Interviewer: How does a nanobody grip a mostly helical surface where acidic and basic side chains are scattered among greasy ones? That is the problem posed by this site on a DUF2384 domain-containing protein from a Gemmatimonadota bacterium.

The target sequence is MSKLEAHATDRTIMMLDRLRGIFDSDAEISRALGVDPAQLSPWRRGQEPSDPAWDRLVDLFAVVSKLEGFYSPARTRTWLEGINAHLGDRSPLYLIRHGDTGEVISAIHATKAGAYV

The starting nanobody is QVQLVESGGGLVQVGGSLRLSCVVSGSISSINIMGWYRQAPGKRREMVADIFSDGTTFYAGSVKGRFTISRDNAKKTSYLQMNNVKPEDTGVYYCRLYAFSRYWGQGTQVTVSS

Predicted structure:
């Protein structure tokens, strides 16, 4: 196993394993990321995700981490998937897939501050 | 506007030590990953070390046990402690962060001399 494969595997595995605390399967994670479900097994074996896929993985991981302790895992999944009027009738996952994760983070901050009551 | 300012680069003798710093300034509320990459002449830019906001670290195999990455979230700063440096550590070291976009510093030269 090459040095690059080992490092990509370590970071990617850590993020995927923590996302499995929210999502029930790698297939669910692949749907959340908008990637082919066949891609996750190679990632776990050391294949580096494409740049866009890696960016979405890091974004989803960051959002989930931001909600940790604020929402239960079940509530986190429901929130990520749900249409949200404060996000222009888009889901947080839609925004993450489209590179608009900054809006999702703003919505989390507003929610934690009680702005949406 | 987000800015990354590297410092601490320079000339270091084989077996010596050097500490790099990267200070992040500007309007950025959350930094998921801070890290360091390097590029030697004629080679591809390679990952050296990453540190996540919870303190979890990852290292390239070529530097593991010799380099230590750390971060100070309050100061938005990362540090790369380079110990027992080798000639192959020579290159331009780039600060990197990921905060819903990729951000790169301008780089700082590290030159290992015998």
């Amino acid at each position: 196993m090459s040095k690059l494969e080992a490092h990509a595997t370590d970071r990617t595995i850590m993020m995927l394993d923590r996302l499995r605390g929210i999502f029930d399967s790698d297939a669910e994670i692949s749907r959340a990321l908008g990637v082919d479900p066949a891609q996750l097994s190679p990632w776990r074996r050391g294949q580096e995700p494409s740049d866009p896929a890696w960016d979405r993985l890091v974004d989803l991981f960051a959002v989930v981490s931001k909600l940790e302790g604020f929402y239960s895992p079940a509530r986190t999944r429901t929130w990520l998937e749900g249409i949200n009027a404060h996000l222009g009738d888009r889901s947080p996952l839609y925004l993450i897939r489209h590179g608009d994760t900054g809006e999702v983070i703003s919505a989390i901050h507003a929610t934690k501050a009680g702005a949406y009551v | 506007q987000v800015q990354l300012v590297e410092s601490g680069g320079g000339l270091v003798q084989v077996g010596g030590s050097l500490r790099l710093s990267c200070v992040v300034s500007g309007s950025i509320s959350s930094i998921n990953i801070m890290g360091w990459y390097r590029q030697a002449p004629g080679k591809r830019r390679e990952m050296v070390a990453d540190i996540f906001s919870d303190g979890t670290t990852f290292y390239a195999g070529s530097v593991k046990g010799r380099f230590t990455i750390s971060r100070d979230n309050a100061k938005k700063t990362s540090y790369l402690q380079m110990n027992n440096v080798k000639p192959e550590d020579t290159g331009v070291y780039y600060c990197r962060l990921y905060a819903f976009s990729r951000y790169w510093g301008q780089g700082t030269q590290v030159t290992v001399s015998s």

Designer: It has to cover the nonpolar patches while giving the charges suitable partners. Every structure and binding effect here is computed, not measured at the bench. Numbering runs sequentially along each chain, without an antibody scheme, and each variant is compared with the parent, the best design so far.

Interviewer: What do F52→M and Y59→F do in the binder's CDR2?

Designer: They are expected to reduce affinity sharply. In the parent, F52 lies against the target's R11, M14, M15 and F61, and Y59 hydrogen-bonds to the backbone of target H7. The variant cannot be placed with confidence, so neither substitution can be singled out, and the starting design stays.

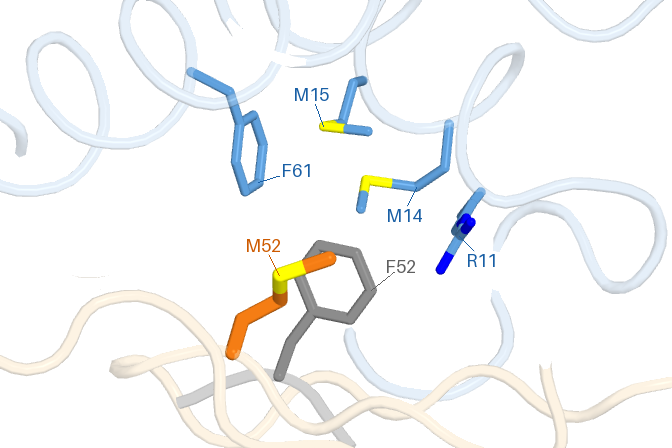
F52→M beside target R11, M14, M15 and F61, with the old side chain in gray, the new one in orange and target residues in blue. Here and below, any dashes link polar atoms that lie close in one sampled model; the text follows the consensus of the predictions, so the two can differ.

Interviewer: And F100→E with R102→H, in CDR3?

Designer: The predicted effect is strongly positive, and this becomes the parent. F100 rested on the target's T101 and I105, whereas E100 makes a backbone-to-backbone hydrogen bond with target G102. R102 formed salt bridges with target D51 and D55; the shorter H102 hydrogen-bonds to D55 and D59.

Binder R96 also gains a salt bridge to target D55, and binder Y98 a hydrogen bond to target W54, though some contacts elsewhere disappear. CDR3 seems to find a better polar fit, with the credit shared.

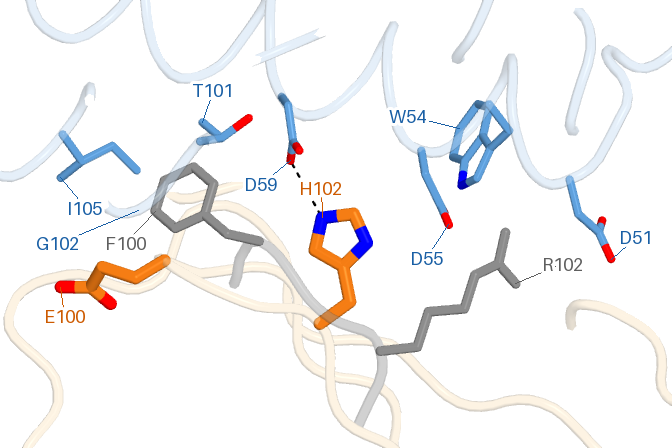
F100→E and R102→H with target D51, D55, D59, T101, G102 and I105.

Interviewer: What about D50→Y in CDR2 and Y98→L in CDR3?

Designer: That pair is predicted to be very harmful and is dropped. D50 had a salt bridge with target R11, while Y98 hydrogen-bonded to target W54 and touched V58. No reliable arrangement emerges, but losing both a charge and a polar ring is a plausible cause.

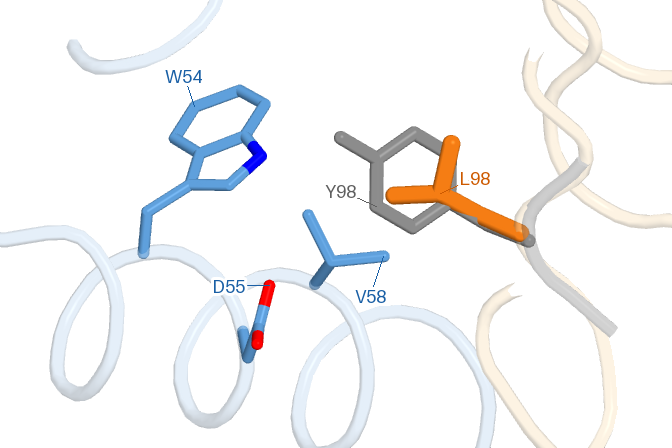
Y98→L near target W54, D55 and V58, with the variant laid onto the parent's pose.

Interviewer: Suppose CDR1 takes S29→I and S30→I.

Designer: Those are predicted to stabilize the complex, and both carry forward. S29 only grazed target H109, but I29 reaches I105, S106 and H109. I30 trades serine's hydrogen bond to target K66 for nonpolar contact with K66 and I105. The isoleucines probably cover a patch that serines are too small and polar to bury.

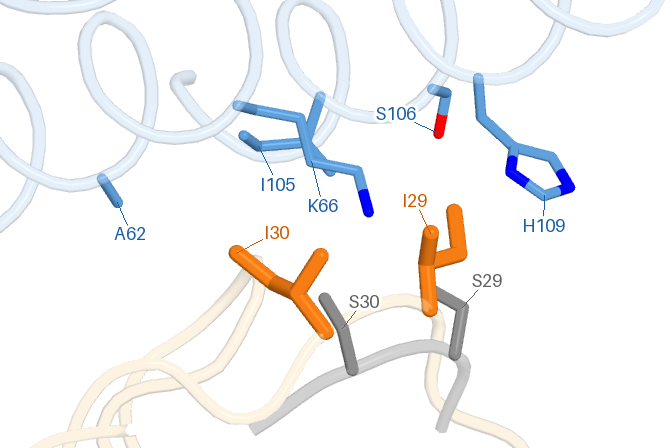
S29→I and S30→I with target K66, I105, S106 and H109.

Interviewer: How does D50→Y fare alongside F52→N?

Designer: The predicted effect is strongly negative, so the parent stands. These CDR2 substitutions remove the charge facing target R11 and put a small amide in the greasy patch around target M14, M15 and F61. Either could matter, but the variant's position is too uncertain to say.

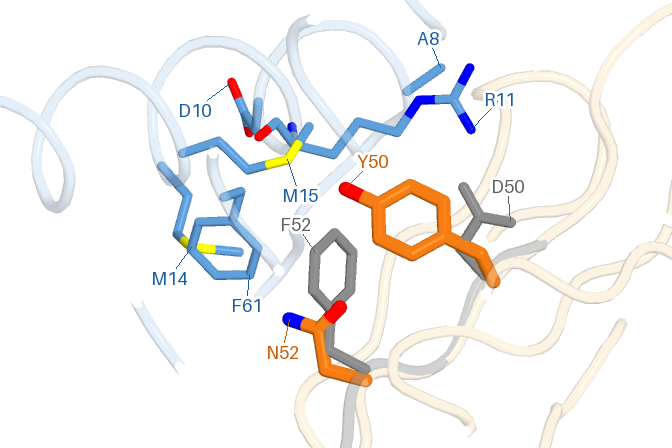
D50→Y and F52→N near target R11, M14, M15 and F61, with the variant laid onto the parent's pose.

Interviewer: What of D54→G and F58→Y, also in CDR2?

Designer: Together they are predicted to be harmless, with no clear gain, and are not kept. Glycine gives up the salt bridge to target R18. Y58 retains phenylalanine's contacts with target D10, R11 and M14 and adds A6 and H7. Either the wider contact offsets the loss, or that bridge is worth little.

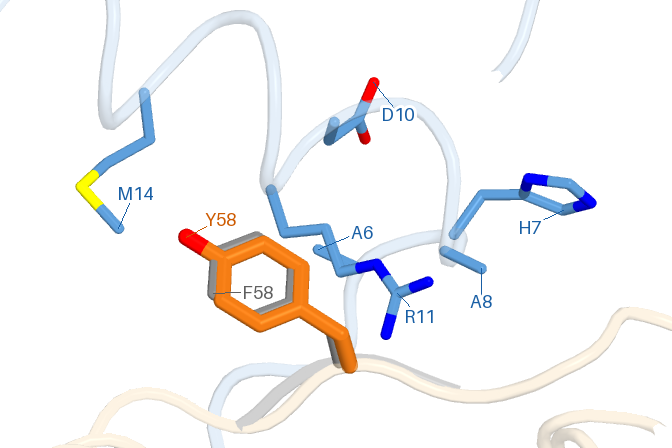
F58→Y with target A6, H7, D10, R11 and M14.

Interviewer: Take Y59→I in CDR2 and H102→V in CDR3.

Designer: Affinity is expected to fall steeply, and the parent remains. Y59 only brushed target H7, whereas H102 lay against target D55 and hydrogen-bonded to D59. Valine cannot make that side-chain bond, which makes it a suspect, though there is no trustworthy structure to check.

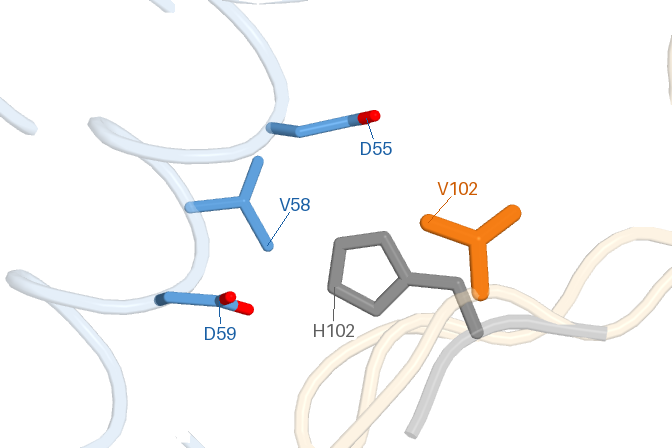
H102→V near target D55, V58 and D59, with the variant laid onto the parent's pose.

Interviewer: What happens with I30→D in CDR1 and E100→F in CDR3?

Designer: They are predicted to destabilize the complex greatly and are discarded. D30 gains a salt bridge with target K66 and a hydrogen bond to H109, while F100 touches target G102 without the backbone bond. Binder positions 29, 30 and 100 all lose contact with target I105. New polar bonds apparently cannot make up for these losses.

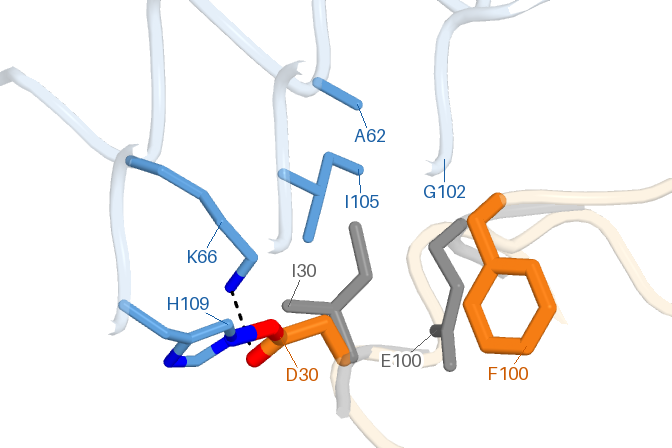
I30→D and E100→F with target K66, G102, I105 and H109.

Interviewer: How about I33→V in CDR1 with H102→N in CDR3?

Designer: This variant is predicted to be severely harmful and is set aside. Valine shortens a side chain that touched target V58, and asparagine replaces the ring beside target D55 and D59. Asparagine can hydrogen-bond, so histidine's shape may matter too, but with no dependable placement, V33 could equally be responsible.

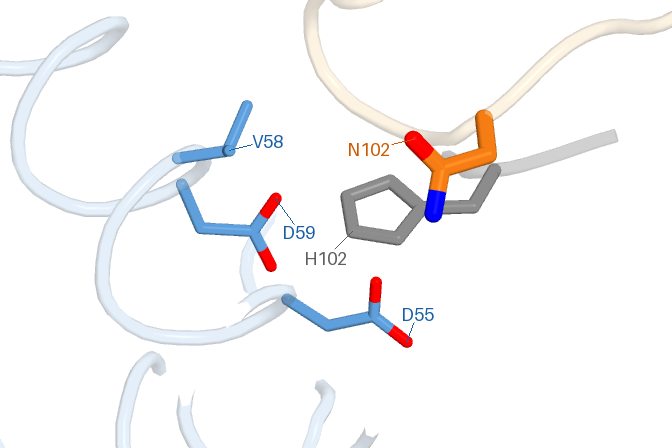
H102→N with target D55, V58 and D59.

Interviewer: And D50→S with D54→L, in CDR2?

Designer: A large reduction in affinity is expected, leaving the parent in place. S50 keeps a hydrogen bond to target R11 but no salt bridge, and L54 loses the bridge to target R18. Since an earlier variant tolerated losing the R18 bridge, I suspect position 50, although leucine may carry its own cost.

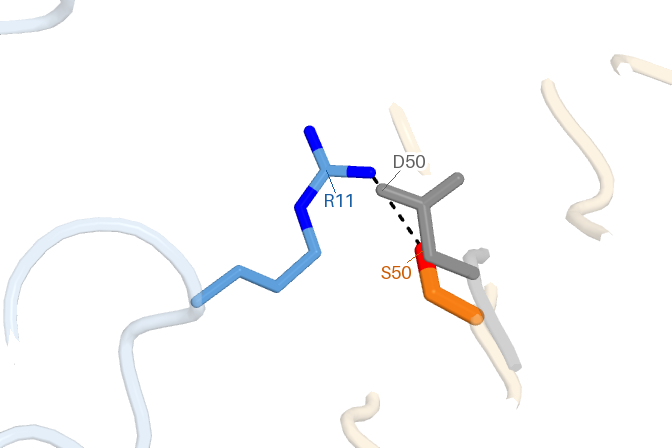
D50→S with target R11.

Interviewer: What do F52→V and T56→W do to that loop?

Designer: The predicted effect is neutral, and the parent is retained. V52 keeps only target F61 among phenylalanine's partners. T56 scarcely reached target R18, whereas W56 lies along L4, E5 and A6, and binder T57 gains backbone bonds with target L4 and A6. A new grip near the target's N-terminus may compensate for the smaller residue at 52.

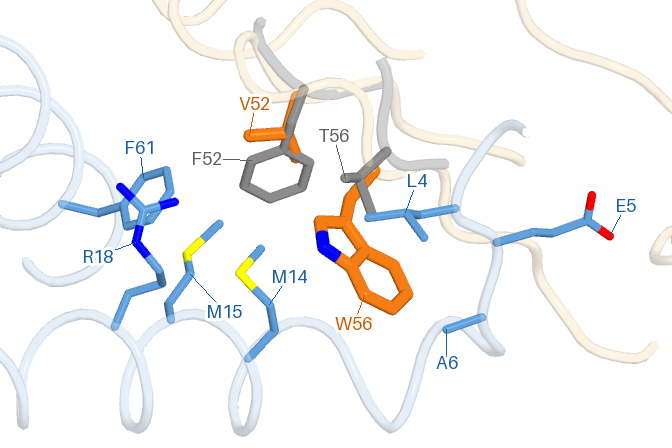
F52→V and T56→W with target L4, E5, A6, M14, M15 and F61.

Interviewer: Consider I29→V in CDR1 and Y59→N in CDR2.

Designer: These are predicted to be harmful and are not adopted. V29 still touches target H109 but loses I105 and S106. N59 gains a backbone bond to target A8, where tyrosine only skimmed H7. Isoleucine's extra reach may be worth more than that bond.

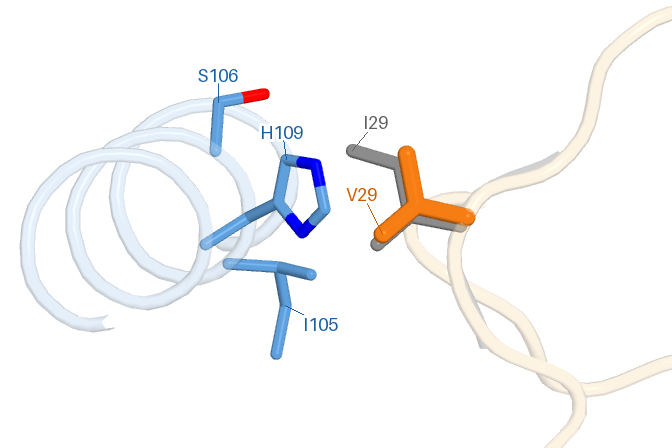
I29→V with target I105, S106 and H109.

Interviewer: What about N32→T in CDR1 and T57→A in CDR2?

Designer: They are expected to enhance affinity, giving a new parent. N32 hydrogen-bonded to the backbone of target V58 and touched A62. T32 gives up the bond but contacts both F61 and A62, a nonpolar spot that may suit its methyl group. A57 just grazes target A6, where threonine had no lasting contact.

The binder's framework K64 also gains a hydrogen bond to the backbone of target E5, and Y98 gains one to target D55, while a few other contacts fade. The benefit may be partly indirect.

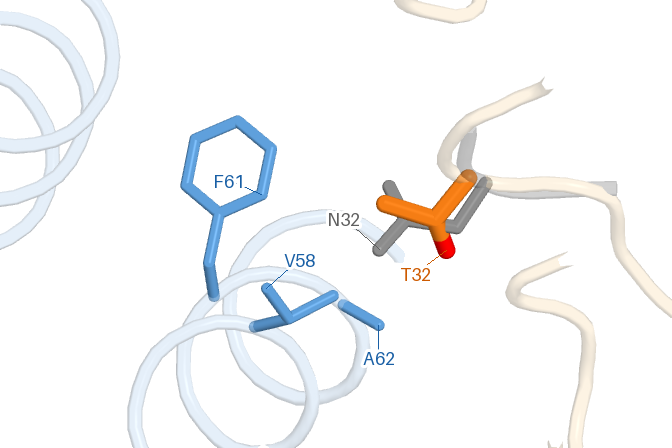
N32→T with target V58, F61 and A62.

Interviewer: How do R96→K and E100→F fare in CDR3?

Designer: Their predicted effect is negative, so neither is kept. R96 by now only brushes target D55, and K96 has no steady partner. F100 touches target D59, T101, G102 and I105, but lacks the backbone bond to G102, and the binder shifts. Both variants restoring phenylalanine lose that bond, hinting that glutamate better suits the loop's shape.

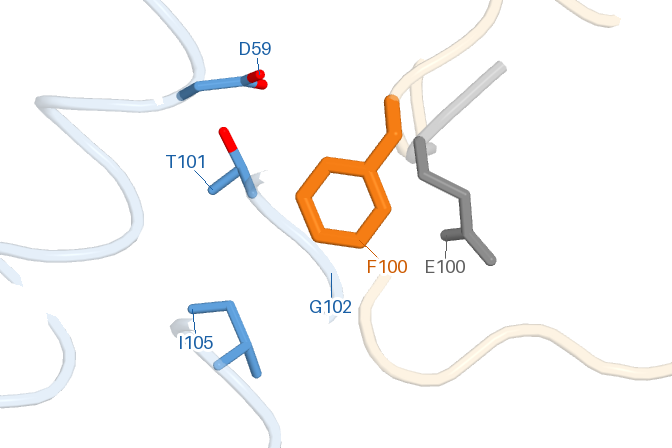
E100→F with target D59, T101, G102 and I105, with the old binder laid onto the new pose.

Interviewer: And D50→I with Y59→S in CDR2?

Designer: The complex is predicted to be heavily destabilized, and the parent holds. Isoleucine cannot pair with target R11 as aspartate did. Y59 in this parent leans on target E5 and makes backbone bonds with A6 and A8. How serine would sit is unresolved, because the variant has no convincing binding position.

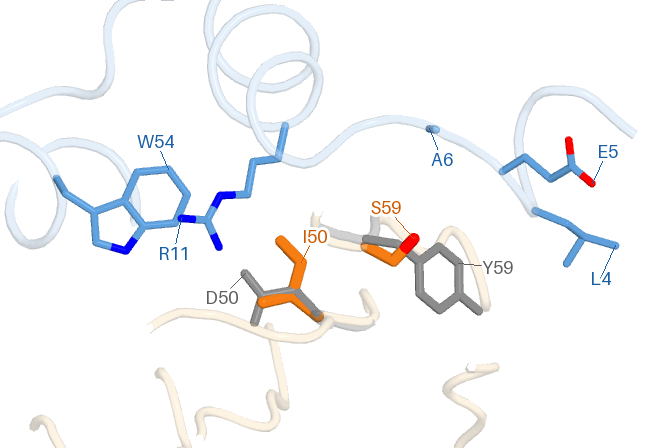
D50→I and Y59→S near target E5, A6 and R11, with the variant laid onto the parent's pose.

Interviewer: What comes of Y59→K in CDR2 and Y98→I in CDR3?

Designer: They are expected to reduce affinity greatly and are dropped. K59 keeps the backbone bonds and adds a salt bridge to target E5, though binder K64 loses its hold there. I98 still touches target V58 but forfeits the hydrogen bonds to W54 and D55. Those losses probably outweigh the new charge pair.

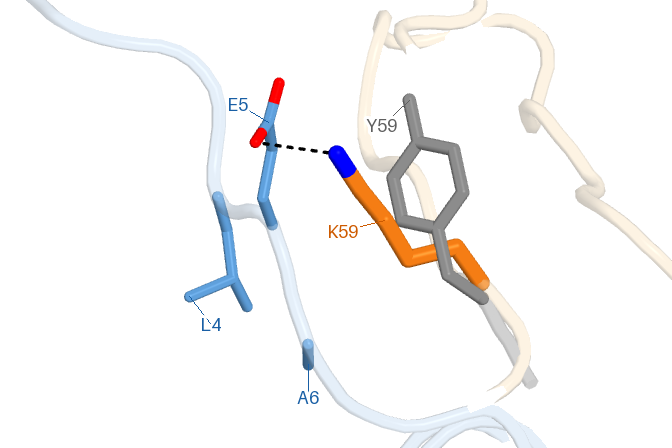
Y59→K with target L4, E5 and A6.

Interviewer: Suppose CDR1 has I30→P and T32→G.

Designer: That is predicted to be very harmful, so the parent stays. P30 touches target H109 instead of K66 and I105, and G32 loses threonine's contacts with target F61 and A62. Besides uncovering nonpolar surface, proline and glycine may alter the loop's conformation.

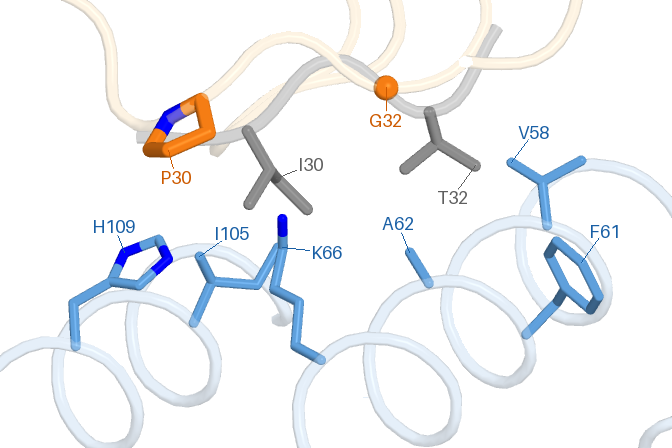
I30→P and T32→G with target F61, A62, K66, I105 and H109.

Interviewer: What about D54→I in CDR2 and R96→Y in CDR3?

Designer: A strongly negative effect is predicted, and they are not kept. I54 swaps the salt bridge with target R18 for glancing contact with M14 and R18. Y96 grazes target V58 rather than D55. Farther away, binder I29 loses target I105 and S106, and I30 loses K66. The local contacts alone do not explain so large a drop.

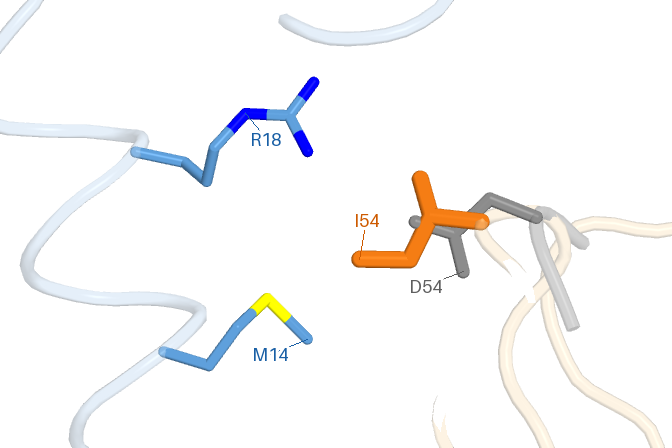
D54→I with target M14 and R18.

Interviewer: Which design comes out best overall?

Designer: The one carrying S29→I, S30→I, N32→T, T57→A, F100→E and R102→H. It is expected to enhance affinity greatly over the start, and its interface is predicted with confidence.

Its sequence is QVQLVESGGGLVQVGGSLRLSCVVSGSIIIITIMGWYRQAPGKRREMVADIFSDGTAFYAGSVKGRFTISRDNAKKTSYLQMNNVKPEDTGVYYCRLYAESHYWGQGTQVTVSS

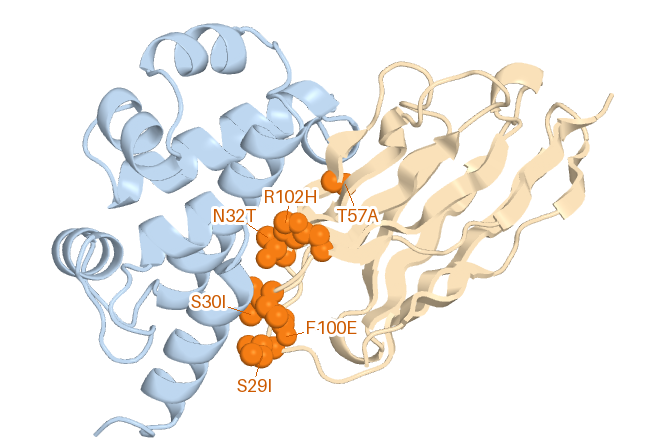
The whole final complex, with the target in pale blue, the binder in pale orange and side chains that differ from the start as orange spheres.

Interviewer: So what does this target want from a binder?

Designer: Substitutions came in pairs, so single-position preferences are inferences. In CDR1, the predictions favor isoleucines at 29 and 30 over target I105, and threonine at 32 against target F61 and A62. In CDR2, they favor aspartate at 50 for target R11, with aromatic rings at 52 and 58 around target M14, and tyrosine at 59 along the target's N-terminal stretch. In CDR3, they favor Y98 and H102 hydrogen-bonding around target W54, D55 and D59, and E100 with its backbone bonded to target G102.

They argue against removing the charge at binder position 50, making 98 or 102 aliphatic, or trading CDR1's nonpolar cover for a salt bridge. Replacing F52 or D54 is tolerated only in variants that gain contact elsewhere.